Client: The target is a BIG2 domain-containing protein from Listeria monocytogenes: MEPTSVTVDSASKTVKVGETIKITAGVLPSGAPQDVTFTSSDEAKATVANDGTLTGVAKTTSAITVKVKTVSKPSIFKDVSVTVTDA

The starting antibody Fv, numbered sequentially along each chain, is: VH: EVQLVESGGSVVQPGRALRLSCAASGITFSDGLMYWVRQAPGKGLEWLGYIVLVNGLTYYADSVKGRFTISRDNSKNTLYLQMNSLRIEDTAVYYCAKLYVSEDDDSKEMIVWGQGTTVTVSS VL: QSVLTQPRSVSGSPGQSVTISCTGTSSDVLDDFGVSWYQQHPGKAPKFMIYDVSQRPSGVPDRFSGSKSGNTASLIISGLQAEDEADYYCSSKLSNNKRVFGGGTQLTVL

This is the structural model for those sequences.
């Protein structure tokens, strides 16, 4: 069964410099492979680990993007808008 | 003007340890992240890992994980690479680099590199 | 072996254009947030030439440009000059906060 969509707990996230928060992702349908990867559009602003842990690095003036792809079919993904604020 | 200057490279025997330093000037040090990258003689560039300067979180390439430790001292504007259990294949020029962005333009990516410091591991 | 494949060498004559390719080993390696290009002269540190596929940092001449089509990024150097003789590396972001360099391409200006 192939994935058809990625779900996220929020389409936008805000994190303070030096703090961490979590992006929680899932894959539909539930019978499809569930593994995802996370990639930050600008690691100088925010980093993201494989488990969805998002770290604020420096204040943004425009939101950056975290792309959440399914491993089995990377054309199936979801973008999360990320804003980093001062501590 | 932003400058990075590496130091600490030397000739050492296999199995020994060595600590490299990278001193930064002309920029707010605690913003962004810094890389270590090495280049073996006649070979290409190899990313080793980076550190998030504000909170000290580190990420490593598999080739050095467990043997190398990246750290920094924000009060000294200095990045460190602690290299343990050195092997002959660790012989390389080691560069530090700093990735940062303009406060006025988030789309503009800025990277500055040091000149490198040479580590030779031989018996 | 790098997940980014570059030709070992390319050559061109002064005034001509050359293209250096960078291809991901799987279809999704270059799908993310672009590719960076670095120039390295012998004995020197790499110089940042292109970011985010096609953007030039300040001070980089406009004869250097970048593009991407599918899983292949390209560095294009027009009006080739002798000082362009150097090694060129592509670099991309990977998941889990990792980065990778291509194997490098030696440009010879004949």
């Amino acid at each position: 069964m192939e994935p058809t969509s990625v779900t996220v707990d929020s389409a936008s996230k805000t994190v303070k410099v030096g703090e961490t928060i979590k992006i929680t992702a899932g894959v539909l349908p539930s019978g499809a492979p569930q593994d995802v990867t996370f990639t930050s559009s600008d690691e100088a602003k925010a980093t993201v680990a494989n488990d969805g842990t998002l770290t604020g690095v420096a204040k943004t003036t425009s939101a950056i993007t975290v792309k959440v792809k399914t491993v089995s079919k990377p054309s199936i993904f979801k973008d999360v808008s990320v804003t980093v604020t001062d501590a | 003007e932003v400058q990075l200057v590496e130091s600490g490279g030397s000739v050492v025997q296999p199995g020994r340890a060595l600590r490299l330093s990278c001193a930064a000037s002309g920029i707010t040090f605690s913003d962004g992240l810094m890389y270590w990258v090495r280049q073996a003689p006649g070979k290409g560039l190899e990313w080793l890992g980076y550190i998030v300067l504000v909170n000290g979180l580190t990420y490593y390439a598999d080739s050095v994980k467990g043997r190398f430790t990246i750290s920094r001292d924000n009060s000294k504007n200095t990045l460190y690479l602690q290299m343990n259990s050195l092997r002959i294949e660790d012989t390389a020029v080691y560069y530090c680099a700093k990735l940062y962005v303009s406060e006025d333009d988030d789309s503009k990516e800025m990277i500055v590199w040091g000149q490198g410091t040479t580590v030779t591991v031989s018996s | 072996q790098s997940v980014l494949t570059q030709p070992r060498s390319v050559s061109g004559s002064p005034g001509q254009s050359v293209t250096i390719s960078c291809t991901g080993t799987s279809s999704d390696v270059l799908d993310d947030f672009g590719v960076s290009w670095y120039q390295q002269h012998p004995g020197k540190a790499p110089k940042f030439m292109i970011y985010d596929v096609s953007q030039r940092p300040s001070g980089v001449p406009d004869r250097f440009s970048g593009s991407k089509s599918g899983n292949t990024a390209s560095l294009i150097i027009s009006g080739l000059q002798a000082e362009d003789e150097a090694d060129y590396y592509c670099s991309s972001k990977l998941s889990n906060n990792k980065r990778v360099f291509g194997g490098g391409t030696q440009l010879t200006v004949l």

Consultant: All structures and effects on binding here are computed predictions, not measurements.

Client: How does VL F33K alter the interaction with the target?

Consultant: The predicted interaction is diminished. In CDR-L1, Phe33 rests against the target's Thr39, Ser40, Ser41, Thr65 and Lys67, whereas lysine finds no stable contact. A flexible, charged chain probably covers this patch less well than a ring.

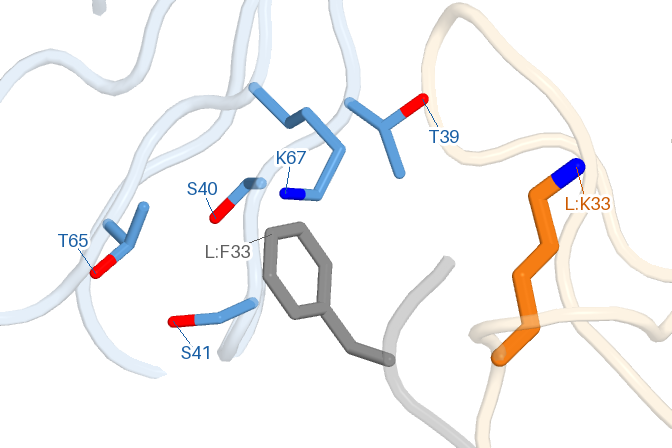
VL F33K by target Thr39, Ser40, Ser41, Thr65 and Lys67, with the old side chain gray, the new one orange and target residues blue. In every panel, a dashed line is a polar contact in that particular model; the discussion ignores those that don't recur across predictions.

Client: Verdict on VH L33S?

Consultant: Strongly detrimental, as modelled. This CDR-H1 leucine lies against the target's Glu43, and with serine the complex has no reliable predicted arrangement. Lost hydrophobic bulk is a plausible cause.

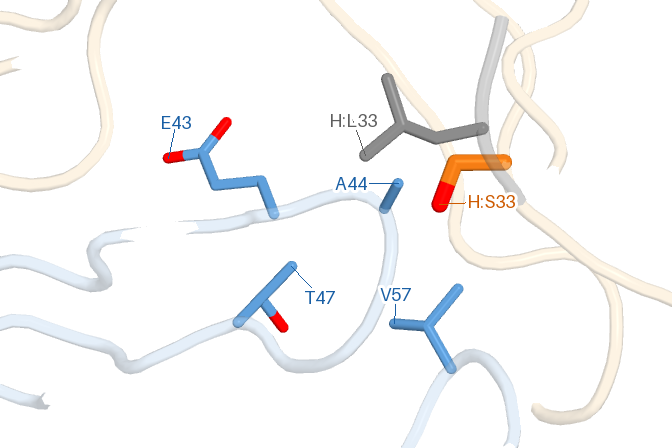
VH L33S with target Glu43, Ala44, Thr47 and Val57.

Client: Does the VL R99K variant improve binding?

Consultant: No; predicted binding is neither better nor worse. At this CDR-L3 position, both arginine and lysine form a salt bridge with the target's Glu43, so either positive group seems adequate. Arg99 stays.

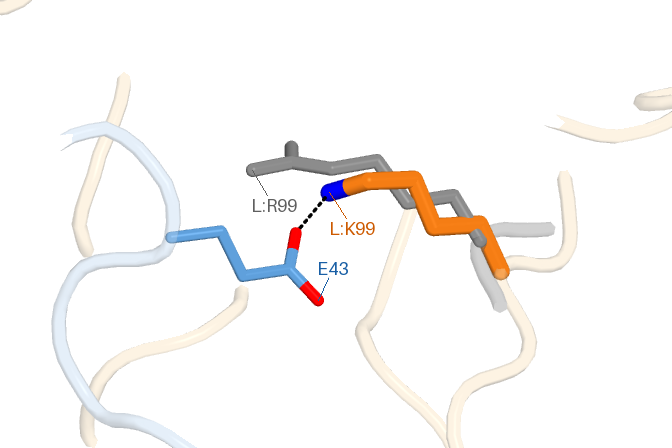
VL R99K with target Glu43.

Client: Is VL N96E harmful or helpful to the complex?

Consultant: Neither; it is predicted to be roughly neutral and is not kept. Glutamate still touches the target's Asn50 but loses the hydrogen bonds that Asn96 makes there from CDR-L3, which suggests they contribute little.

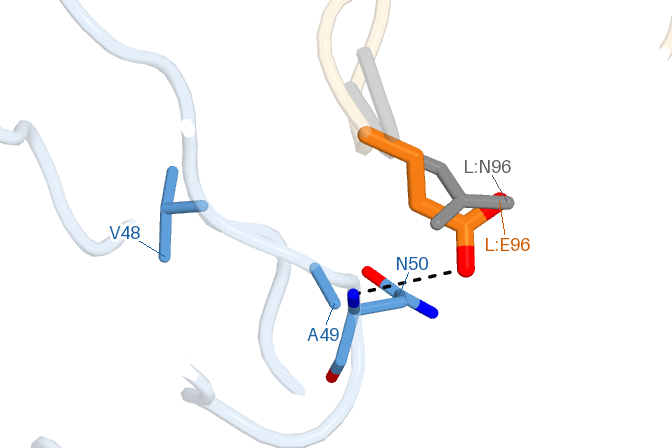
VL N96E with target Val48, Ala49 and Asn50.

Client: What does VH E109Y do to the interaction?

Consultant: The predicted interaction is greatly enhanced, making this the best design so far. Glu109 in CDR-H3 has no lasting target contact, while tyrosine settles against the target's Ala44, as VH Val101 now does too. Covering that small nonpolar residue may help, as may removing a negative charge near the target's Asp42 and Glu43. The gain comes despite two lost hydrogen bonds from CDR-L3.

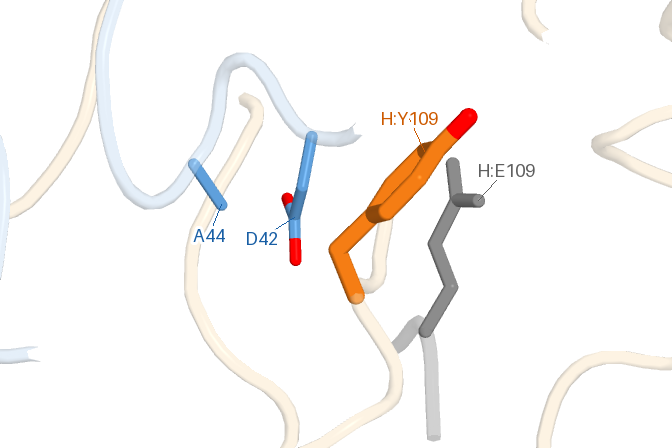
VH E109Y with target Asp42 and Ala44.

Client: With Tyr109 carried forward, what is the verdict on VH N55G?

Consultant: Highly detrimental in the prediction. Asn55 in CDR-H2 sits against the target's Gly18, and the glycine variant yields no trustworthy docked structure. Removing the side chain may both sacrifice that contact and loosen the loop.

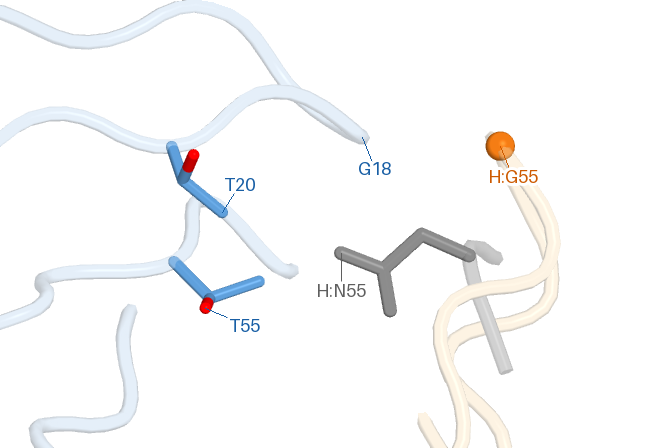
VH N55G with target Gly18, Thr20 and Thr55.

Client: Is the VL D31Q variant an improvement?

Consultant: No, a large predicted regression. In the best design so far, Asp31 in CDR-L1 forms a salt bridge with the target's Lys69. Neutral glutamine holds no contact, and several CDR-H3 contacts disappear as well. The negative charge appears to matter here.

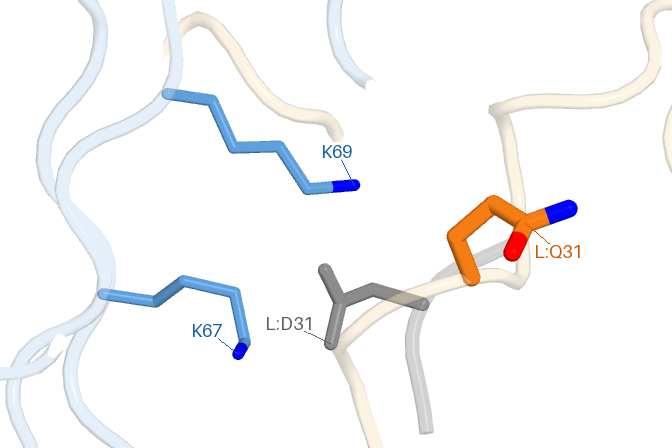
VL D31Q with target Lys67 and Lys69.

Client: Does VL N96H harm or help?

Consultant: Neither, according to the prediction, so Asn96 stays. Histidine leans on the target's Asn50 just as asparagine does. Together with the glutamate result, this suggests a tolerant position.

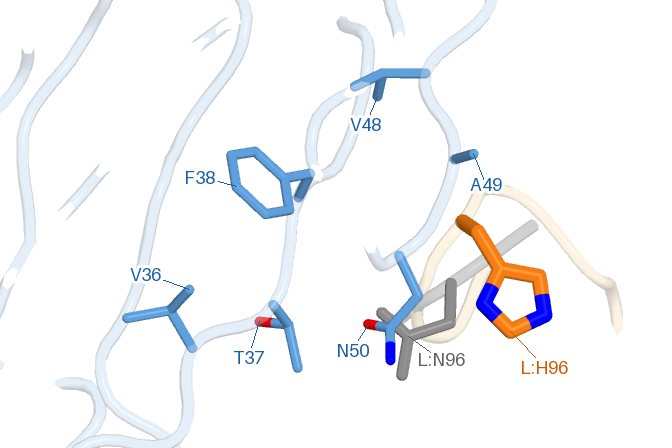
VL N96H with target Val36, Thr37, Phe38, Val48, Ala49 and Asn50.

Client: How does the VH D106A substitution alter the interaction?

Consultant: It leaves the predicted interaction essentially unaltered and is not adopted. In CDR-H3, alanine gives up the aspartate's salt bridge to target Lys45 and its hydrogen bond and packing with target Thr61. Only the bond from its own backbone to Lys45 remains, so the side chain looks dispensable despite its contacts.

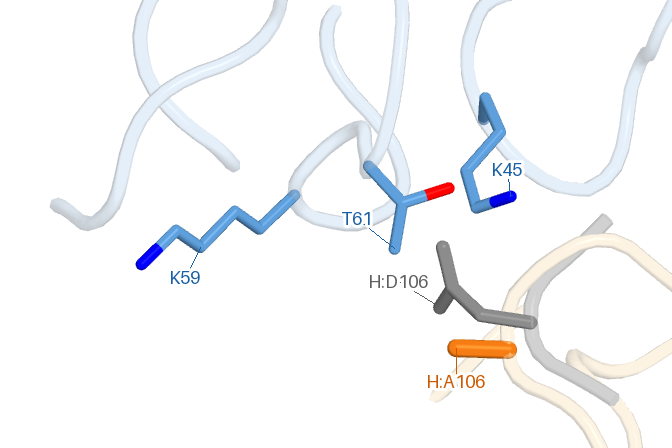
VH D106A with target Lys45, Lys59 and Thr61.

Client: Your verdict on VL K93R?

Consultant: Beneficial, as computed, and this step gives the new best design so far. Like lysine, arginine at this CDR-L3 position hydrogen-bonds to the backbone of target Ser40 and lies against target Glu43, but it adds a salt bridge to that glutamate. Its broad guanidinium group probably serves both partners at once. VL Asn96 and VH Leu33 also pick up contacts.

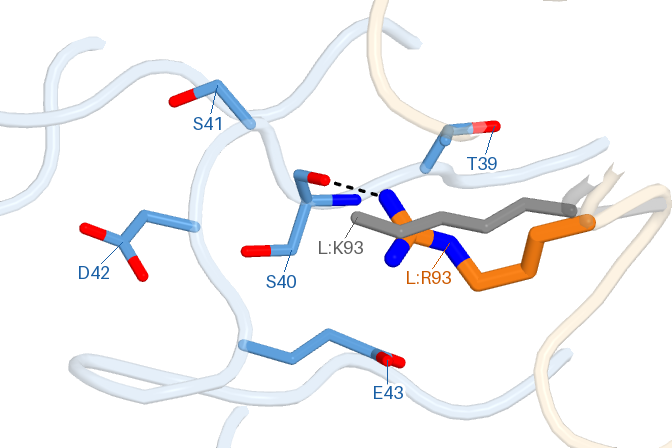
VL K93R with target Thr39, Ser40, Ser41, Asp42 and Glu43.

Client: With Arg93 also in place, does VH L99P improve binding?

Consultant: No, it is a major predicted regression. Leu99 in CDR-H3 touches the target's Glu43 and Ala44, while proline keeps only Ala44. Contacts from CDR-H1 and CDR-H2 rearrange too, so proline's constrained backbone may shift the way the antibody sits.

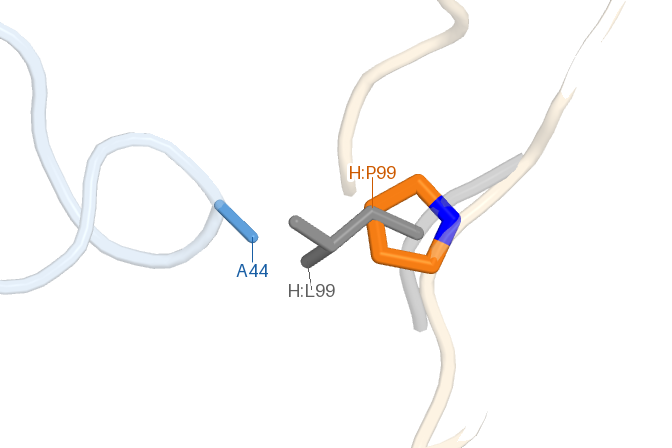
VH L99P with target Ala44, the old binder laid onto the new pose.

Client: Is VH L33F harmful or helpful?

Consultant: Very harmful, by prediction. Leu33 now contacts both Glu43 and Thr47 on the target, and phenylalanine leaves the binding arrangement uncertain. Since the smaller serine also fares badly, the site seems to need leucine's particular size and shape.

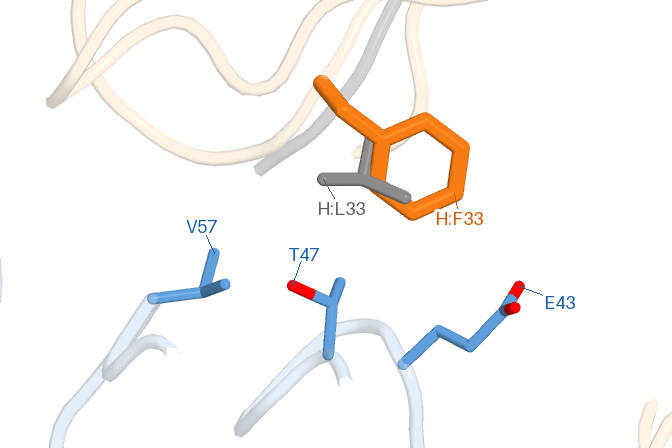
VH L33F with target Glu43, Thr47 and Val57.

Client: How does VH Y50E change the interaction?

Consultant: The modelled interaction is sharply diminished. Tyr50 in CDR-H2 only grazes the target's Thr47, but glutamate puts a negative charge close to the target's Glu43. Repulsion is a likely cause, and the salt bridge between VL Asp31 and target Lys69 is also lost.

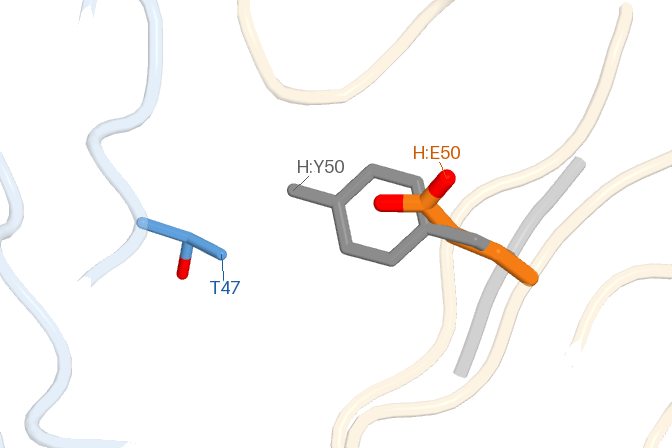
VH Y50E with target Thr47.

Client: Verdict on VL F33L?

Consultant: Predicted to be severely detrimental. Leucine keeps no consistent hold on the target patch that Phe33 covers, from Thr39 through Ser41 to Thr65 and Lys67. Lysine loses the same contacts, so the broad, flat ring seems to be what counts, and hydrophobicity alone is not enough.

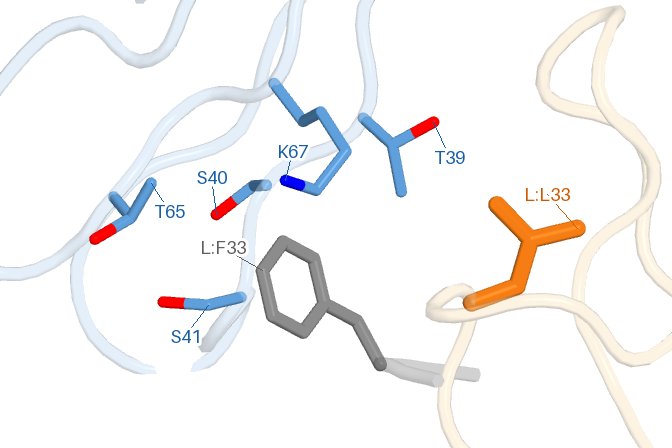
VL F33L with target Thr39, Ser40, Ser41, Thr65 and Lys67.

Client: Does VH G32M represent an improvement?

Consultant: No, predicted binding is much worse. Gly32 in CDR-H1 just brushes the target's Val57, whereas methionine reaches the target's Ala44. Other new contacts form, but VH Leu33, Asn55 and Val101 each lose one. The added bulk may push its neighbors out of position.

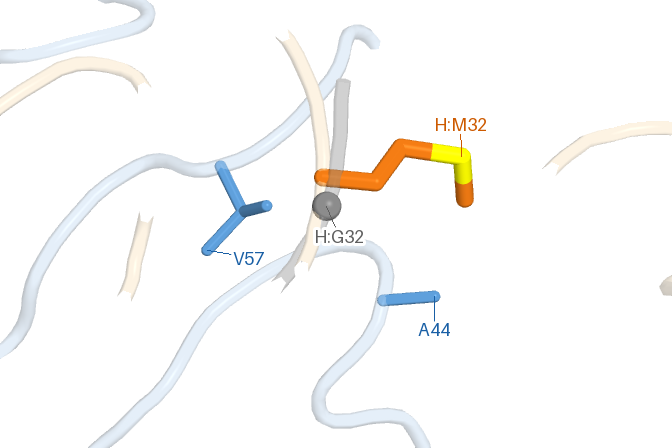
VH G32M with target Ala44 and Val57.

Client: Is VH N55T harmful or helpful?

Consultant: Neither; the prediction is roughly neutral, and Asn55 stays. Threonine drops the hydrogen bond to the backbone of target Gly18 but still nestles against that residue. Given the glycine result, having a side chain here seems more important than the bond.

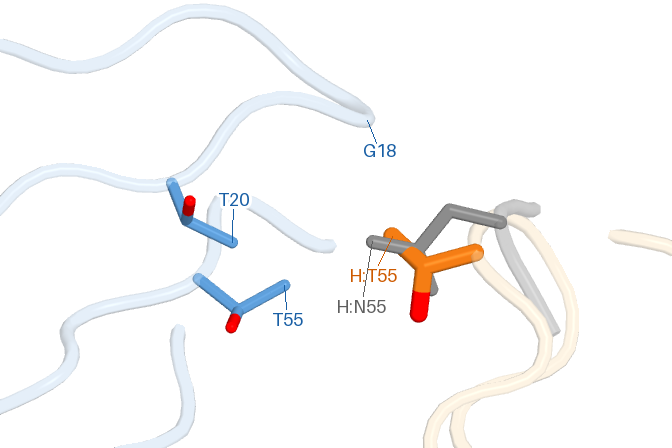
VH N55T with target Gly18, Thr20 and Thr55.

Client: What effect does VL R99Y have on the interaction?

Consultant: The predicted interaction is greatly diminished. Arginine's salt bridge with the target's Glu43 gives way to a glancing touch from tyrosine, and CDR-L1 loses contacts too. Since lysine is tolerated, positive charge is the likely requirement.

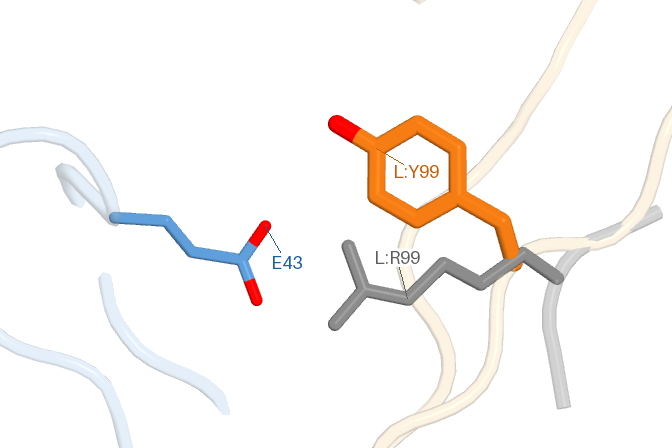
VL R99Y with target Glu43.

Client: Which design comes out best overall?

Consultant: The one carrying VH E109Y and VL K93R, which is predicted to bind far better than the start, with a confidently modelled interface. Tyr109 shows no persistent target contact in this final structure, so direct packing does not fully explain its benefit.

Its sequence is: VH: EVQLVESGGSVVQPGRALRLSCAASGITFSDGLMYWVRQAPGKGLEWLGYIVLVNGLTYYADSVKGRFTISRDNSKNTLYLQMNSLRIEDTAVYYCAKLYVSEDDDSKYMIVWGQGTTVTVSS VL: QSVLTQPRSVSGSPGQSVTISCTGTSSDVLDDFGVSWYQQHPGKAPKFMIYDVSQRPSGVPDRFSGSKSGNTASLIISGLQAEDEADYYCSSRLSNNKRVFGGGTQLTVL

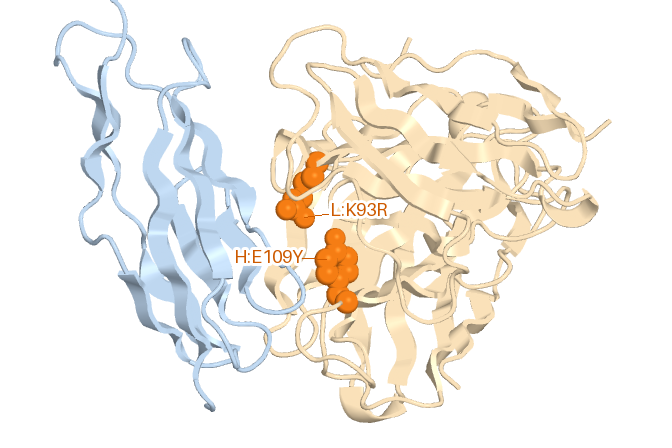
The whole final complex, with the target pale blue, the binder pale orange and the side chains that differ from the start as orange spheres.

Client: So what does this target want from a binder?

Consultant: The predictions favor positive charge facing the target's Glu43, with arginine at VL 93 and arginine or lysine at VL 99, and an aspartate at VL 31 facing the target's Lys69. They favor phenylalanine at VL 33 over the target patch around Ser40, leucines at VH 33 and VH 99 beside target Glu43, and tyrosine over glutamate at VH 109. At VH 55, asparagine or threonine suits the target's Gly18, while VL 96 and VH 106 tolerate the substitutions tried.

They disfavor losing the charge at VL 31 or VL 99, losing the ring at VL 33, and placing an acid at VH 50 near the target's Glu43. They also weigh against bulk at VH 32, a much smaller or larger side chain at VH 33, glycine at VH 55 and proline at VH 99.